The target is a CdiI immunity protein domain-containing protein from Gammaproteobacteria, or possibly one domain of it: MKTEQICYLLSAYFHQDWSCEAPDPEGIMKLFAEKEQPETVMLLKKEFEEILNRGEELSEDFIYENDGYYCPSGVGLTVLQWFKKLHETL

The starting design is a 90-residue minibinder: SSALVRRAMEAGVGELSPAEQVREILLAVETLYRNIRAGKPSEYALEKRRERLAGKRAALRELIGDDVEEFDREFDRVARLIERKLRALQ

In silico complex, binder last:
Amino acid sequence: MKTEQICYLLSAYFHQDWSCEAPDPEGIMKLFAEKEQPETVMLLKKEFEEILNRGEELSEDFIYENDGYYCPSGVGLTVLQWFKKLHETL
Amino acid sequence: SSALVRRAMEAGVGELSPAEQVREILLAVETLYRNIRAGKPSEYALEKRRERLAGKRAALRELIGDDVEEFDREFDRVARLIERKLRALQ
């Protein structure tokens, strides 16, 4: 299971100052889709599909280990539930 | 770096000690380097990362004054990579 594009999304777009660039994660995803090549967006969609289909629980440490500054539990979501919402924006 | 990211998420970035804030800035600079090297960012994405790099240097200077110059190597390698990638897109 590949997570290269998910990890890139977390570190490059959900960086420590991400809230200065958009008001919410959906806004970040719009920036990703606008600023990245179509092939990168396609690979990210596939990675989300695979991780969601596998359905293994992920701790929030997965996000932090990849330098992502978002806490899904703060809005009542698991990591996979959050990834599902991000996937739905693509 | 996951402990530092978790600490920042739990406490809020503004509640970090000055030493923790320095480490956060240096993590951001290292993360910029890795992301630009590994990815295929658009010209727009590279320009935004240039702005962010400059902001991080200014923030570090606010914390440590002229000692920011001790980290010129770290900042300069990111700046050079950004400029190389921008030239390759022209």
């Amino acid at each position: 299971m590949k997570t290269e594009q998910i990890c890139y999304l977390l570190s490059a777009y959900f960086h420590q100052d991400w809230s200065c660039e958009a008001p919410d994660p959906e806004g970040i995803m719009k920036l990703f889709a606008e600023k990245e090549q179509p092939e990168t967006v396609m690979l990210l969609k596939k990675e989300f599909e695979e991780i969601l289909n596998r359905g293994e629980e992920l701790s929030e440490d997965f996000i932090y280990e990849n330098d992502g500054y978002y806490c899904p539990s703060g809005v009542g979501l698991t990591v996979l539930q959050w990834f599902k919402k991000l996937h739905e924006t693509l | 770096s996951s402990a530092l990211v978790r600490r920042a998420m739990e406490a809020g970035v503004g509640e970090l000690s000055p030493a923790e804030q320095v480490r956060e800035i240096l993590l951001a600079v290292e993360t910029l380097y890795r992301n630009i090297r590994a990815g295929k960012p658009s010209e727009y994405a590279l320009e935004k990362r240039r702005e962010r790099l400059a902001g991080k240097r200014a923030a570090l200077r606010e914390l440590i004054g002229d000692d920011v110059e001790e980290f010129d190597r770290e900042f300069d390698r990111v700046a050079r990579l950004i400029e190389r990638k921008l030239r390759a897109l022209q």

The site on the target combines helix residues (Tyr8, Ser11, Ala12, Tyr13, Glu21, Leu31, Lys35, Asp61, Tyr64) with loop residues (His15, Gln16, Asp17, Glu36, Asp67, Tyr69, Tyr70, Cys71). It is rich in tyrosines and acidic side chains, and the binder meets it with three helices. All structures and outcomes here are predicted by a model, and none is measured in an experiment. Each mutant is made from and compared with the baseline, the best design up to that point. Mutations are always in the binder.

## Mutant 1

What does R6K+E24I, in helices 1 and 2, do to the starting design?

The pair is computed to be about neutral and is not kept. Binder Lys6 preserves the arginine's salt bridge to target Asp61 and its packing against target Tyr64, as one positive side chain often can for another. Binder Ile24 gives up the glutamate's hydrogen bond to target Tyr69 and only grazes the surface. A new hydrogen bond from binder Thr31 to target Asp67 may compensate.

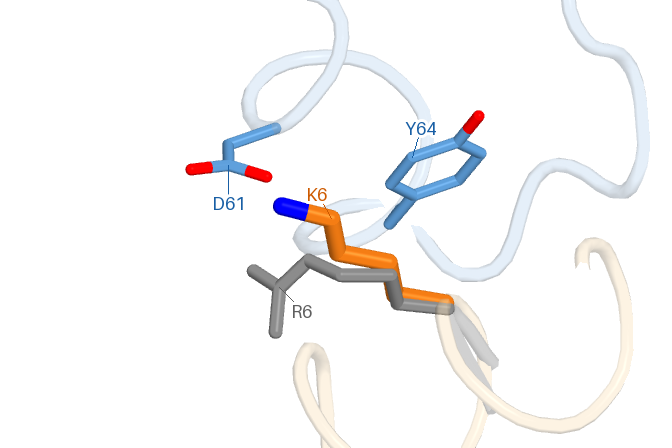
R6K beside target Asp61 and Tyr64, with the old side chain in gray, the new one in orange and the target's residues in blue. Here and below, any dashes link polar atoms that lie close in one sampled model; a bond that most other predictions lack is treated as absent in the text.

## Mutant 2

How does T31E, in helix 2, fare?

This mutant is more likely to bind, by the model, and becomes the baseline. Like the threonine, binder Glu31 lies against target Asp67, which now puts two negative charges close together. But the longer side chain also hydrogen-bonds to target Tyr69, and binder Asn35 gains a hydrogen bond to target Asp67. These gains apparently outweigh both the repulsion and the lost contacts of binder Glu24 with target Tyr69 and binder Ser2 with target Glu65.

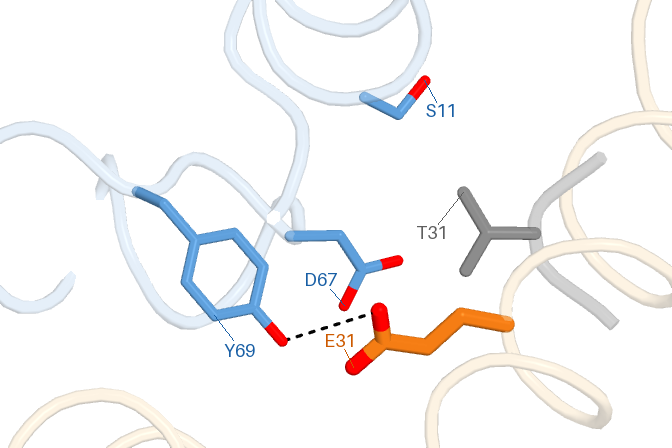
T31E with target Ser11, Asp67 and Tyr69.

## Mutant 3

What follows from A28G+R52E, in helices 2 and 3?

The combination is computed to be strongly unfavorable and is dropped. The model cannot place this binder reliably, so only the old contacts offer clues. Binder Arg52 rests on target His15 and pairs with target Asp17, which a glutamate would probably repel. Binder Ala28 only brushes target Gln16, but glycine can destabilize a helix, so either mutation could contribute.

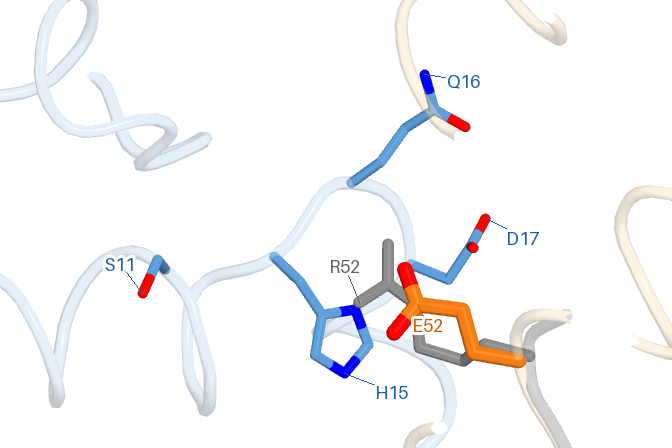
R52E laid onto the baseline's pose, with target Ser11, His15, Gln16 and Asp17.

## Mutant 4

What is the effect of the loop mutation P41I?

By the model, binding becomes less likely, so the proline stays. Both side chains pack against target Tyr8, and binder Arg49 even gains a hydrogen bond to the backbone of target Ser11. The contacts do not explain the decline, though proline's rigid ring may help shape the loop.

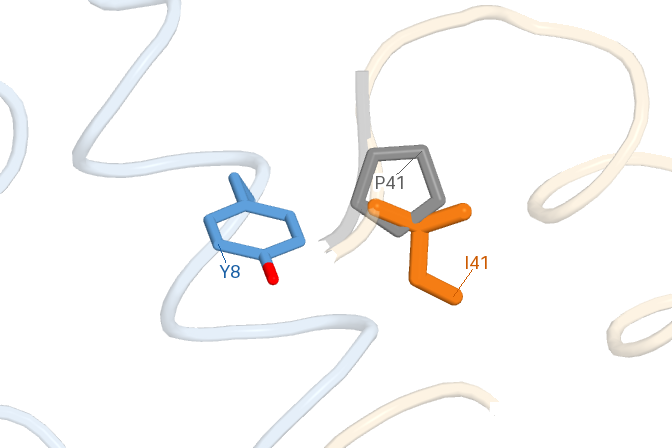
P41I next to target Tyr8.

## Mutant 5

How does S2L+Y44W, in helices 1 and 3, compare with the baseline?

It is far less likely to bind, by the model, and is set aside, with no dependable arrangement predicted for the complex. In the baseline, binder Ser2 hardly reaches the target, whereas binder Tyr44 sits against target Tyr13 and Lys35. The larger tryptophan may not fit there, although its effect cannot be separated from the leucine's.

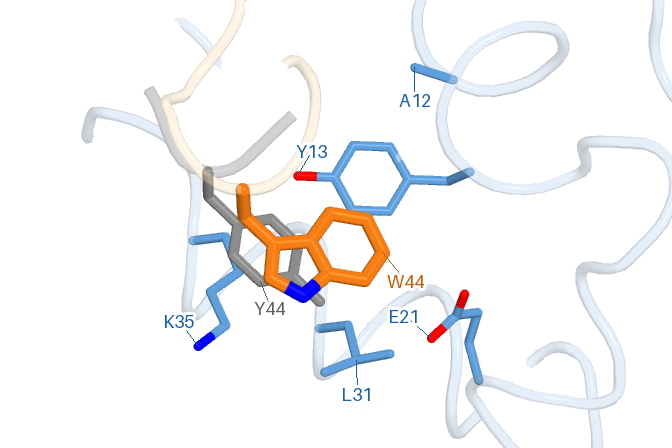
Y44W among target Ala12, Tyr13, Glu21, Leu31 and Lys35.

## Mutant 6

What happens with N35M+R52D, in helices 2 and 3?

This pair is computed to be highly unfavorable, and the baseline stands. The mutant's position on the target is uncertain. Before mutation, binder Asn35 touches target Ser11 and hydrogen-bonds to target Asp67, while binder Arg52 engages target His15 and Asp17. An acid near target Asp17 is again a suspect, but so is swapping a small polar residue for a long nonpolar one.

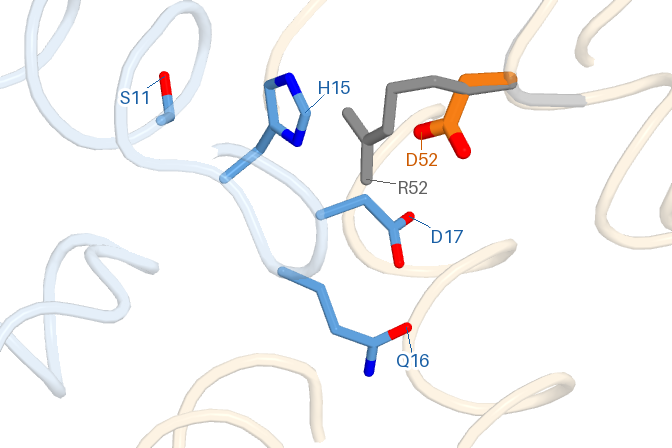
R52D superimposed on the baseline's pose, with target Ser11, His15, Gln16 and Asp17.

## Mutant 7

Where does R37L, in helix 2, leave the design?

The design is about as likely to bind as before, by the model, and the arginine is retained. Neither side chain makes a lasting contact with the target, which fits the result. Binder Pro41 comes away from target Tyr8 at no evident cost.

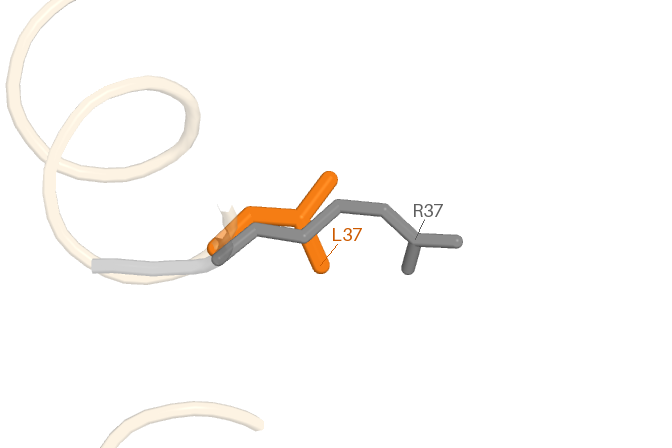
R37L, with no target residue near enough to draw.

## Mutant 8

What comes of S17T+Q21R, in a loop and helix 2?

Together they are computed to be favorable, and both enter the baseline. Neither position holds a steady contact with the target before or after, so the contacts offer no explanation. An added positive charge might suit this acidic site from a distance, or the binder's own fold might benefit. Neither mutation can be credited alone.

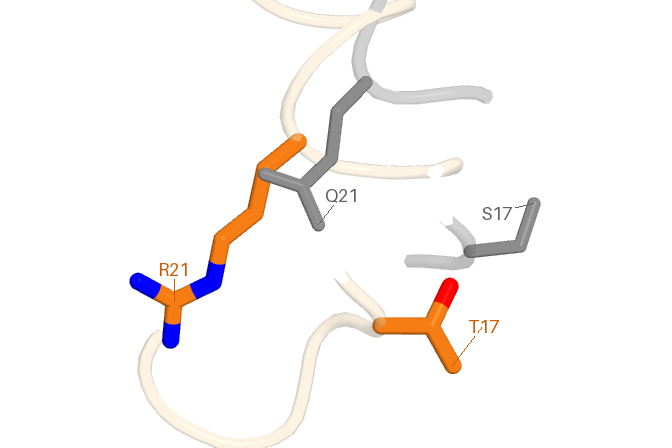
S17T+Q21R, with no target residue within drawing range.

## Mutant 9

How does the design respond to E10I+S42Y, in helix 1 and a loop?

Binding is much less likely, by the model, and neither mutation is kept. No trustworthy docking emerges. In the baseline, binder Glu10 has no stable target partner, but binder Ser42 hydrogen-bonds to target Tyr8 and Glu36 and also has a backbone hydrogen bond with that tyrosine. A bulky ring plausibly disrupts this close network, though E10I may contribute too.

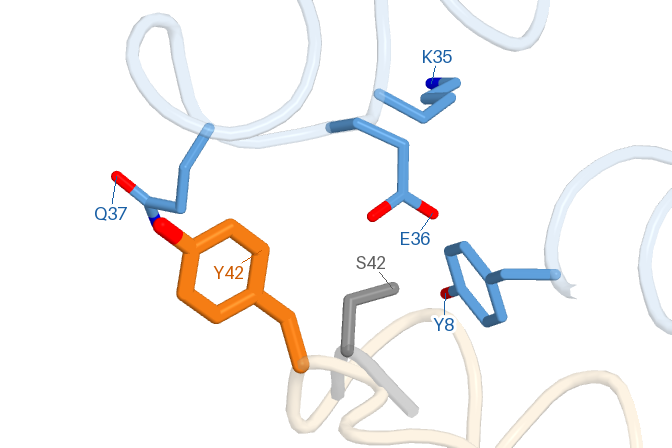
S42Y laid onto the baseline's pose, with target Tyr8, Lys35, Glu36 and Gln37.

## Mutant 10

What does A19E+E24Y do in helix 2?

The pair is computed to be strongly favorable and is carried forward. Binder Tyr24 keeps the glutamate's backbone hydrogen bond and packing with target Gln16, and adds packing against target Tyr69. Binder position 19 makes no steady contact either way, so the meeting of two tyrosines is the likelier cause, though it is not tested alone. Elsewhere, binder Arg49 gains a hydrogen bond to target Ser11, while binder Arg52 loses its salt bridge to target Asp17.

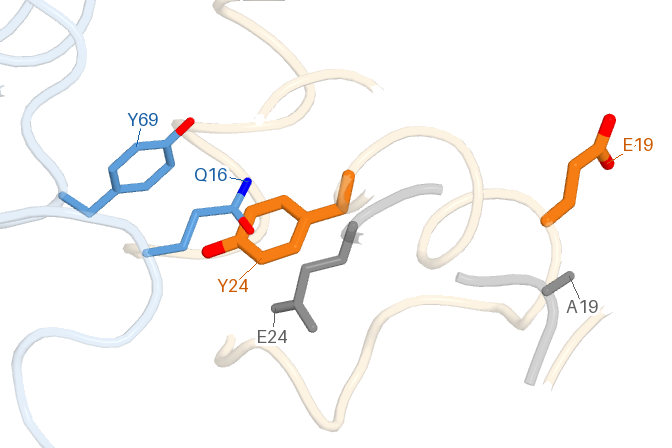
A19E+E24Y, with target Gln16 and Tyr69.

## Mutant 11

What is the result of Y44L+K56Y, both in helix 3?

The model finds this mutant far less likely to bind, and it is discarded. Binder Tyr44 spans target Tyr13, Leu31 and Lys35, whereas leucine reaches only the lysine. Binder Tyr56 hydrogen-bonds to target Asp17 but forfeits the salt bridge there and the hydrogen bond to target Gln16. The binder also shifts, making new contacts with target Ser11, Ala12 and Gln37 while breaking others, including its salt bridge to target Asp61. Reduced packing and lost charge pairing could both matter.

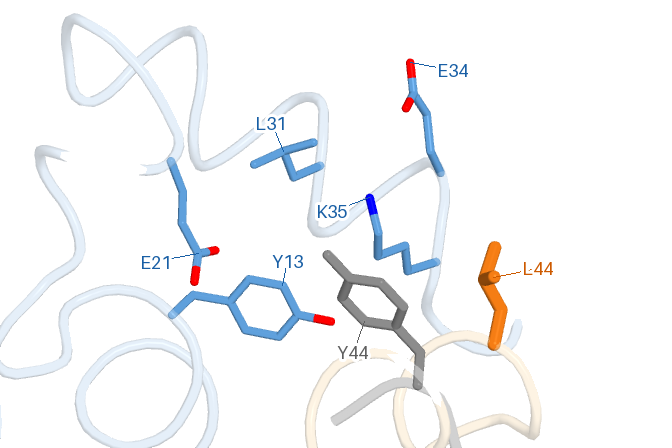
Y44L with target Tyr13, Glu21, Leu31, Glu34 and Lys35.

## Mutant 12

How does E31K+K48R, in helices 2 and 3, turn out?

It is computed to be unfavorable, leaving the baseline unchanged. Binder Lys31 turns the repulsion with target Asp67 into a salt bridge, but loses the glutamate's packing and hydrogen bond with target Tyr69. Binder Arg34 also loses its own bridge to target Asp67, so one charge pair merely replaces another. Binder Arg48 preserves the bridge to target Glu21, which suggests, without proving, that the cost lies at position 31.

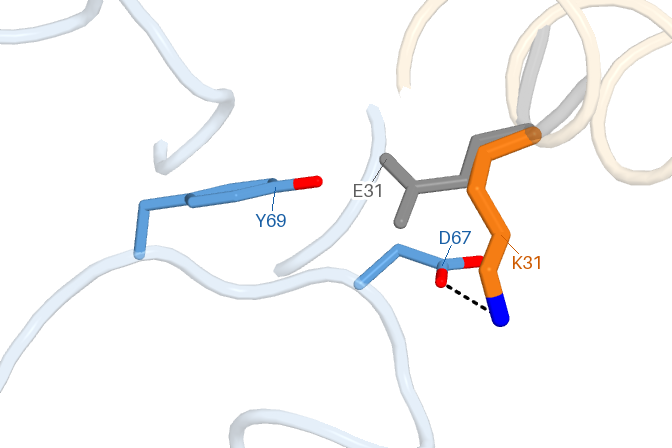
E31K beside target Asp67 and Tyr69.

## Mutant 13

What does N35M, in helix 2, do on its own?

Alone it is computed to be strongly unfavorable, and it is not adopted. Binder Met35 lies against target Ser11 and Ala12 without the asparagine's hydrogen bond to target Asp67. Binder Pro41 and Ala45 both leave target Tyr8, and binder Arg49 trades its bond to target Ser11 for contacts with target Ala12 and His15. The longer, nonpolar side chain seems to disturb its neighbors. R52D therefore need not be the sole cause of mutant 6's result.

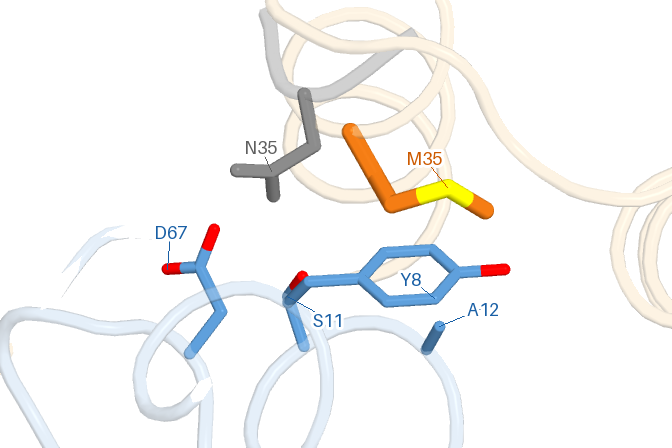
N35M among target Tyr8, Ser11, Ala12 and Asp67.

## Mutant 14

What about N35D at the same position?

The change is computed to be roughly neutral, so the baseline keeps its asparagine. Binder Asp35 still touches target Ser11, but the hydrogen bond to target Asp67 gives way to a close approach of like charges. Since aspartate has nearly asparagine's shape, small size and polarity appear to matter more here than that particular bond.

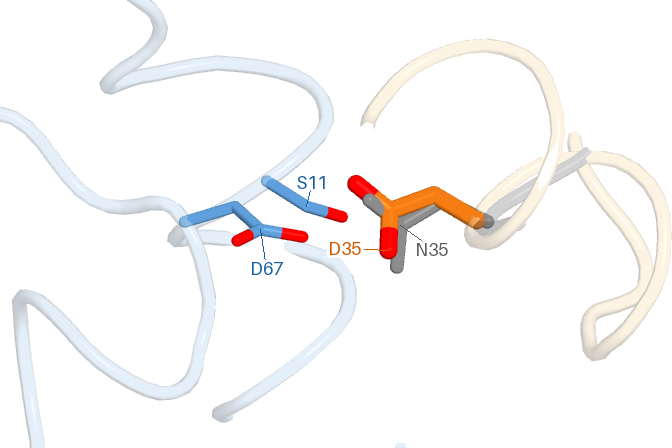
N35D with target Ser11 and Asp67.

## Mutant 15

How does E31T+N35I, both in helix 2, affect the design?

By the model it is less likely to bind, and both mutations are left behind. Binder Thr31 touches target Ser11 and hydrogen-bonds to target Asp67, but no longer reaches target Tyr69. Binder Ile35 packs against target Tyr8, Ser11 and Ala12, while binder Pro41 and Ser42 lose their hold on that Tyr8. Helix 1 gains some packing, apparently too little to compensate. Mutants 2 and 13 suggest that each position could carry part of the cost.

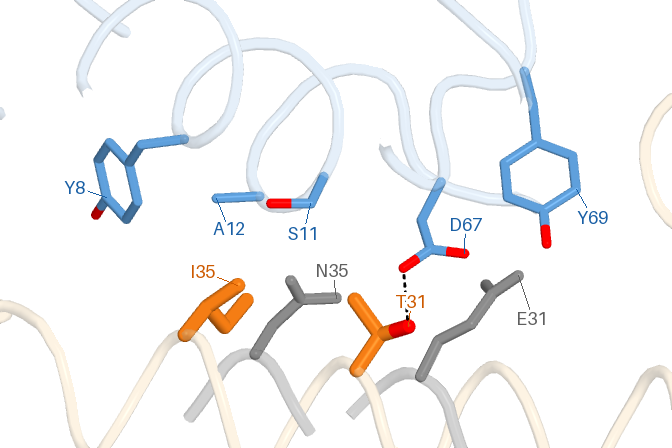
E31T+N35I with target Tyr8, Ser11, Ala12, Asp67 and Tyr69.

## Mutant 16

What happens when N35F+R52Y puts aromatic rings on helices 2 and 3?

The pair is computed to be unfavorable and is not retained. Binder Phe35 covers target Tyr8, Ser11 and Ala12 but loses the bond to target Asp67. Binder Tyr52 extends the arginine's packing from target His15 to target Asp17, Cys20 and Glu21. Meanwhile binder Pro41, Ser42 and Ala45 each lose a contact with target Tyr8. Bulk at position 35 may again be displacing useful contacts, although the two mutations' effects cannot be separated.

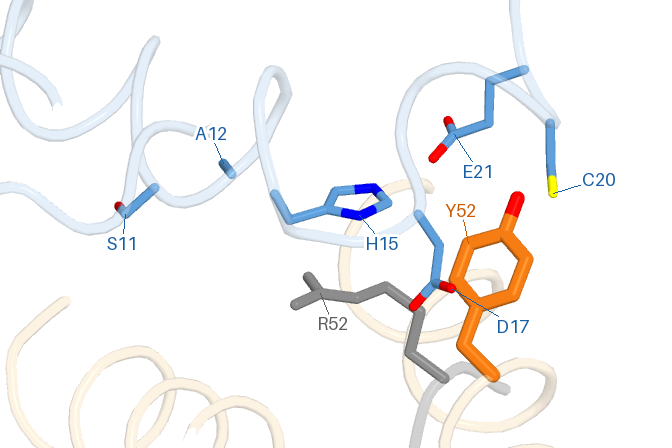
R52Y with target Ser11, Ala12, His15, Asp17, Cys20 and Glu21.

## Mutant 17

How does M9L+Y24S, in helices 1 and 2, perform?

It makes binding less likely, by the model, so the baseline holds. Binder Leu9 keeps the methionine's packing with target Tyr64 and Tyr69 and adds target Tyr70. Binder Ser24 hydrogen-bonds to target Gln16 but lacks the ring that packs against it and target Tyr69, and binder Arg49 loses its bond to target Ser11. The missing ring is the more plausible cause, in line with mutant 10.

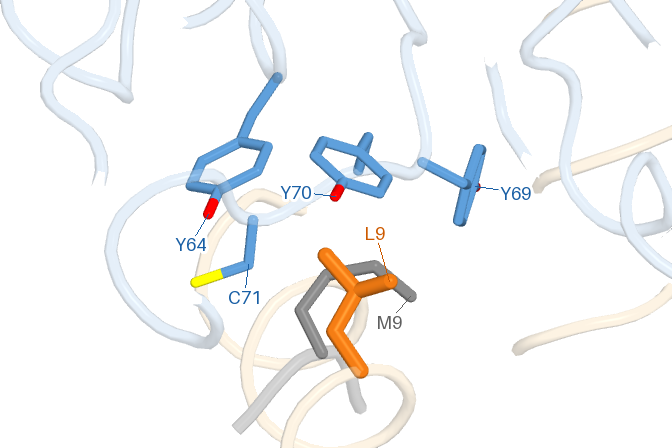
M9L beside target Tyr64, Tyr69, Tyr70 and Cys71.

## What the predictions favor

The best design carries S17T+A19E+Q21R+E24Y+T31E. By the model, it is far more likely to bind than the starting design, and its interface is predicted with confidence.

Its sequence is: SSALVRRAMEAGVGELTPEERVRYILLAVEELYRNIRAGKPSEYALEKRRERLAGKRAALRELIGDDVEEFDREFDRVARLIERKLRALQ

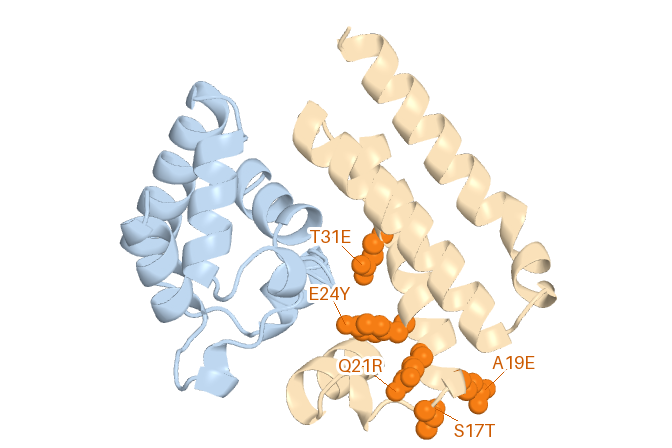
The whole final complex, with the target in pale blue, the binder in pale orange and the side chains that differ from the start as orange spheres.

The predictions favor a binder that engages target Tyr69 from helix 2, with a hydrogen-bonding glutamate at position 31 and, judging from paired mutations, an aromatic ring at 24. Binder Val5 and Met9 add nonpolar packing against target Tyr64 and Tyr69. Near target Tyr8 and Ser11, compact binder residues are preferred: asparagine or aspartate at 35, proline at 41 and probably serine at 42. Binder Tyr44 appears well sized for the patch formed by target Tyr13, Leu31 and Lys35.

Positive side chains meet the site's acids, with binder Arg6, Arg34, Lys48 and Lys56 pairing with target Asp61, Asp67, Glu21 and Asp17, respectively. Binder Arg49 and Arg52 cover target Ser11, Ala12 and His15.

The predictions argue against large nonpolar residues at binder position 35 and isoleucine at 41. With less certainty, because the mutations come in pairs, they also disfavor lysine at 31, a ring at 42, acids at 52 and replacing binder Tyr44 or Lys56. On this target, a new salt bridge or extra packing tends not to improve predicted binding when it comes at the expense of the contacts around target Tyr8 and Tyr69.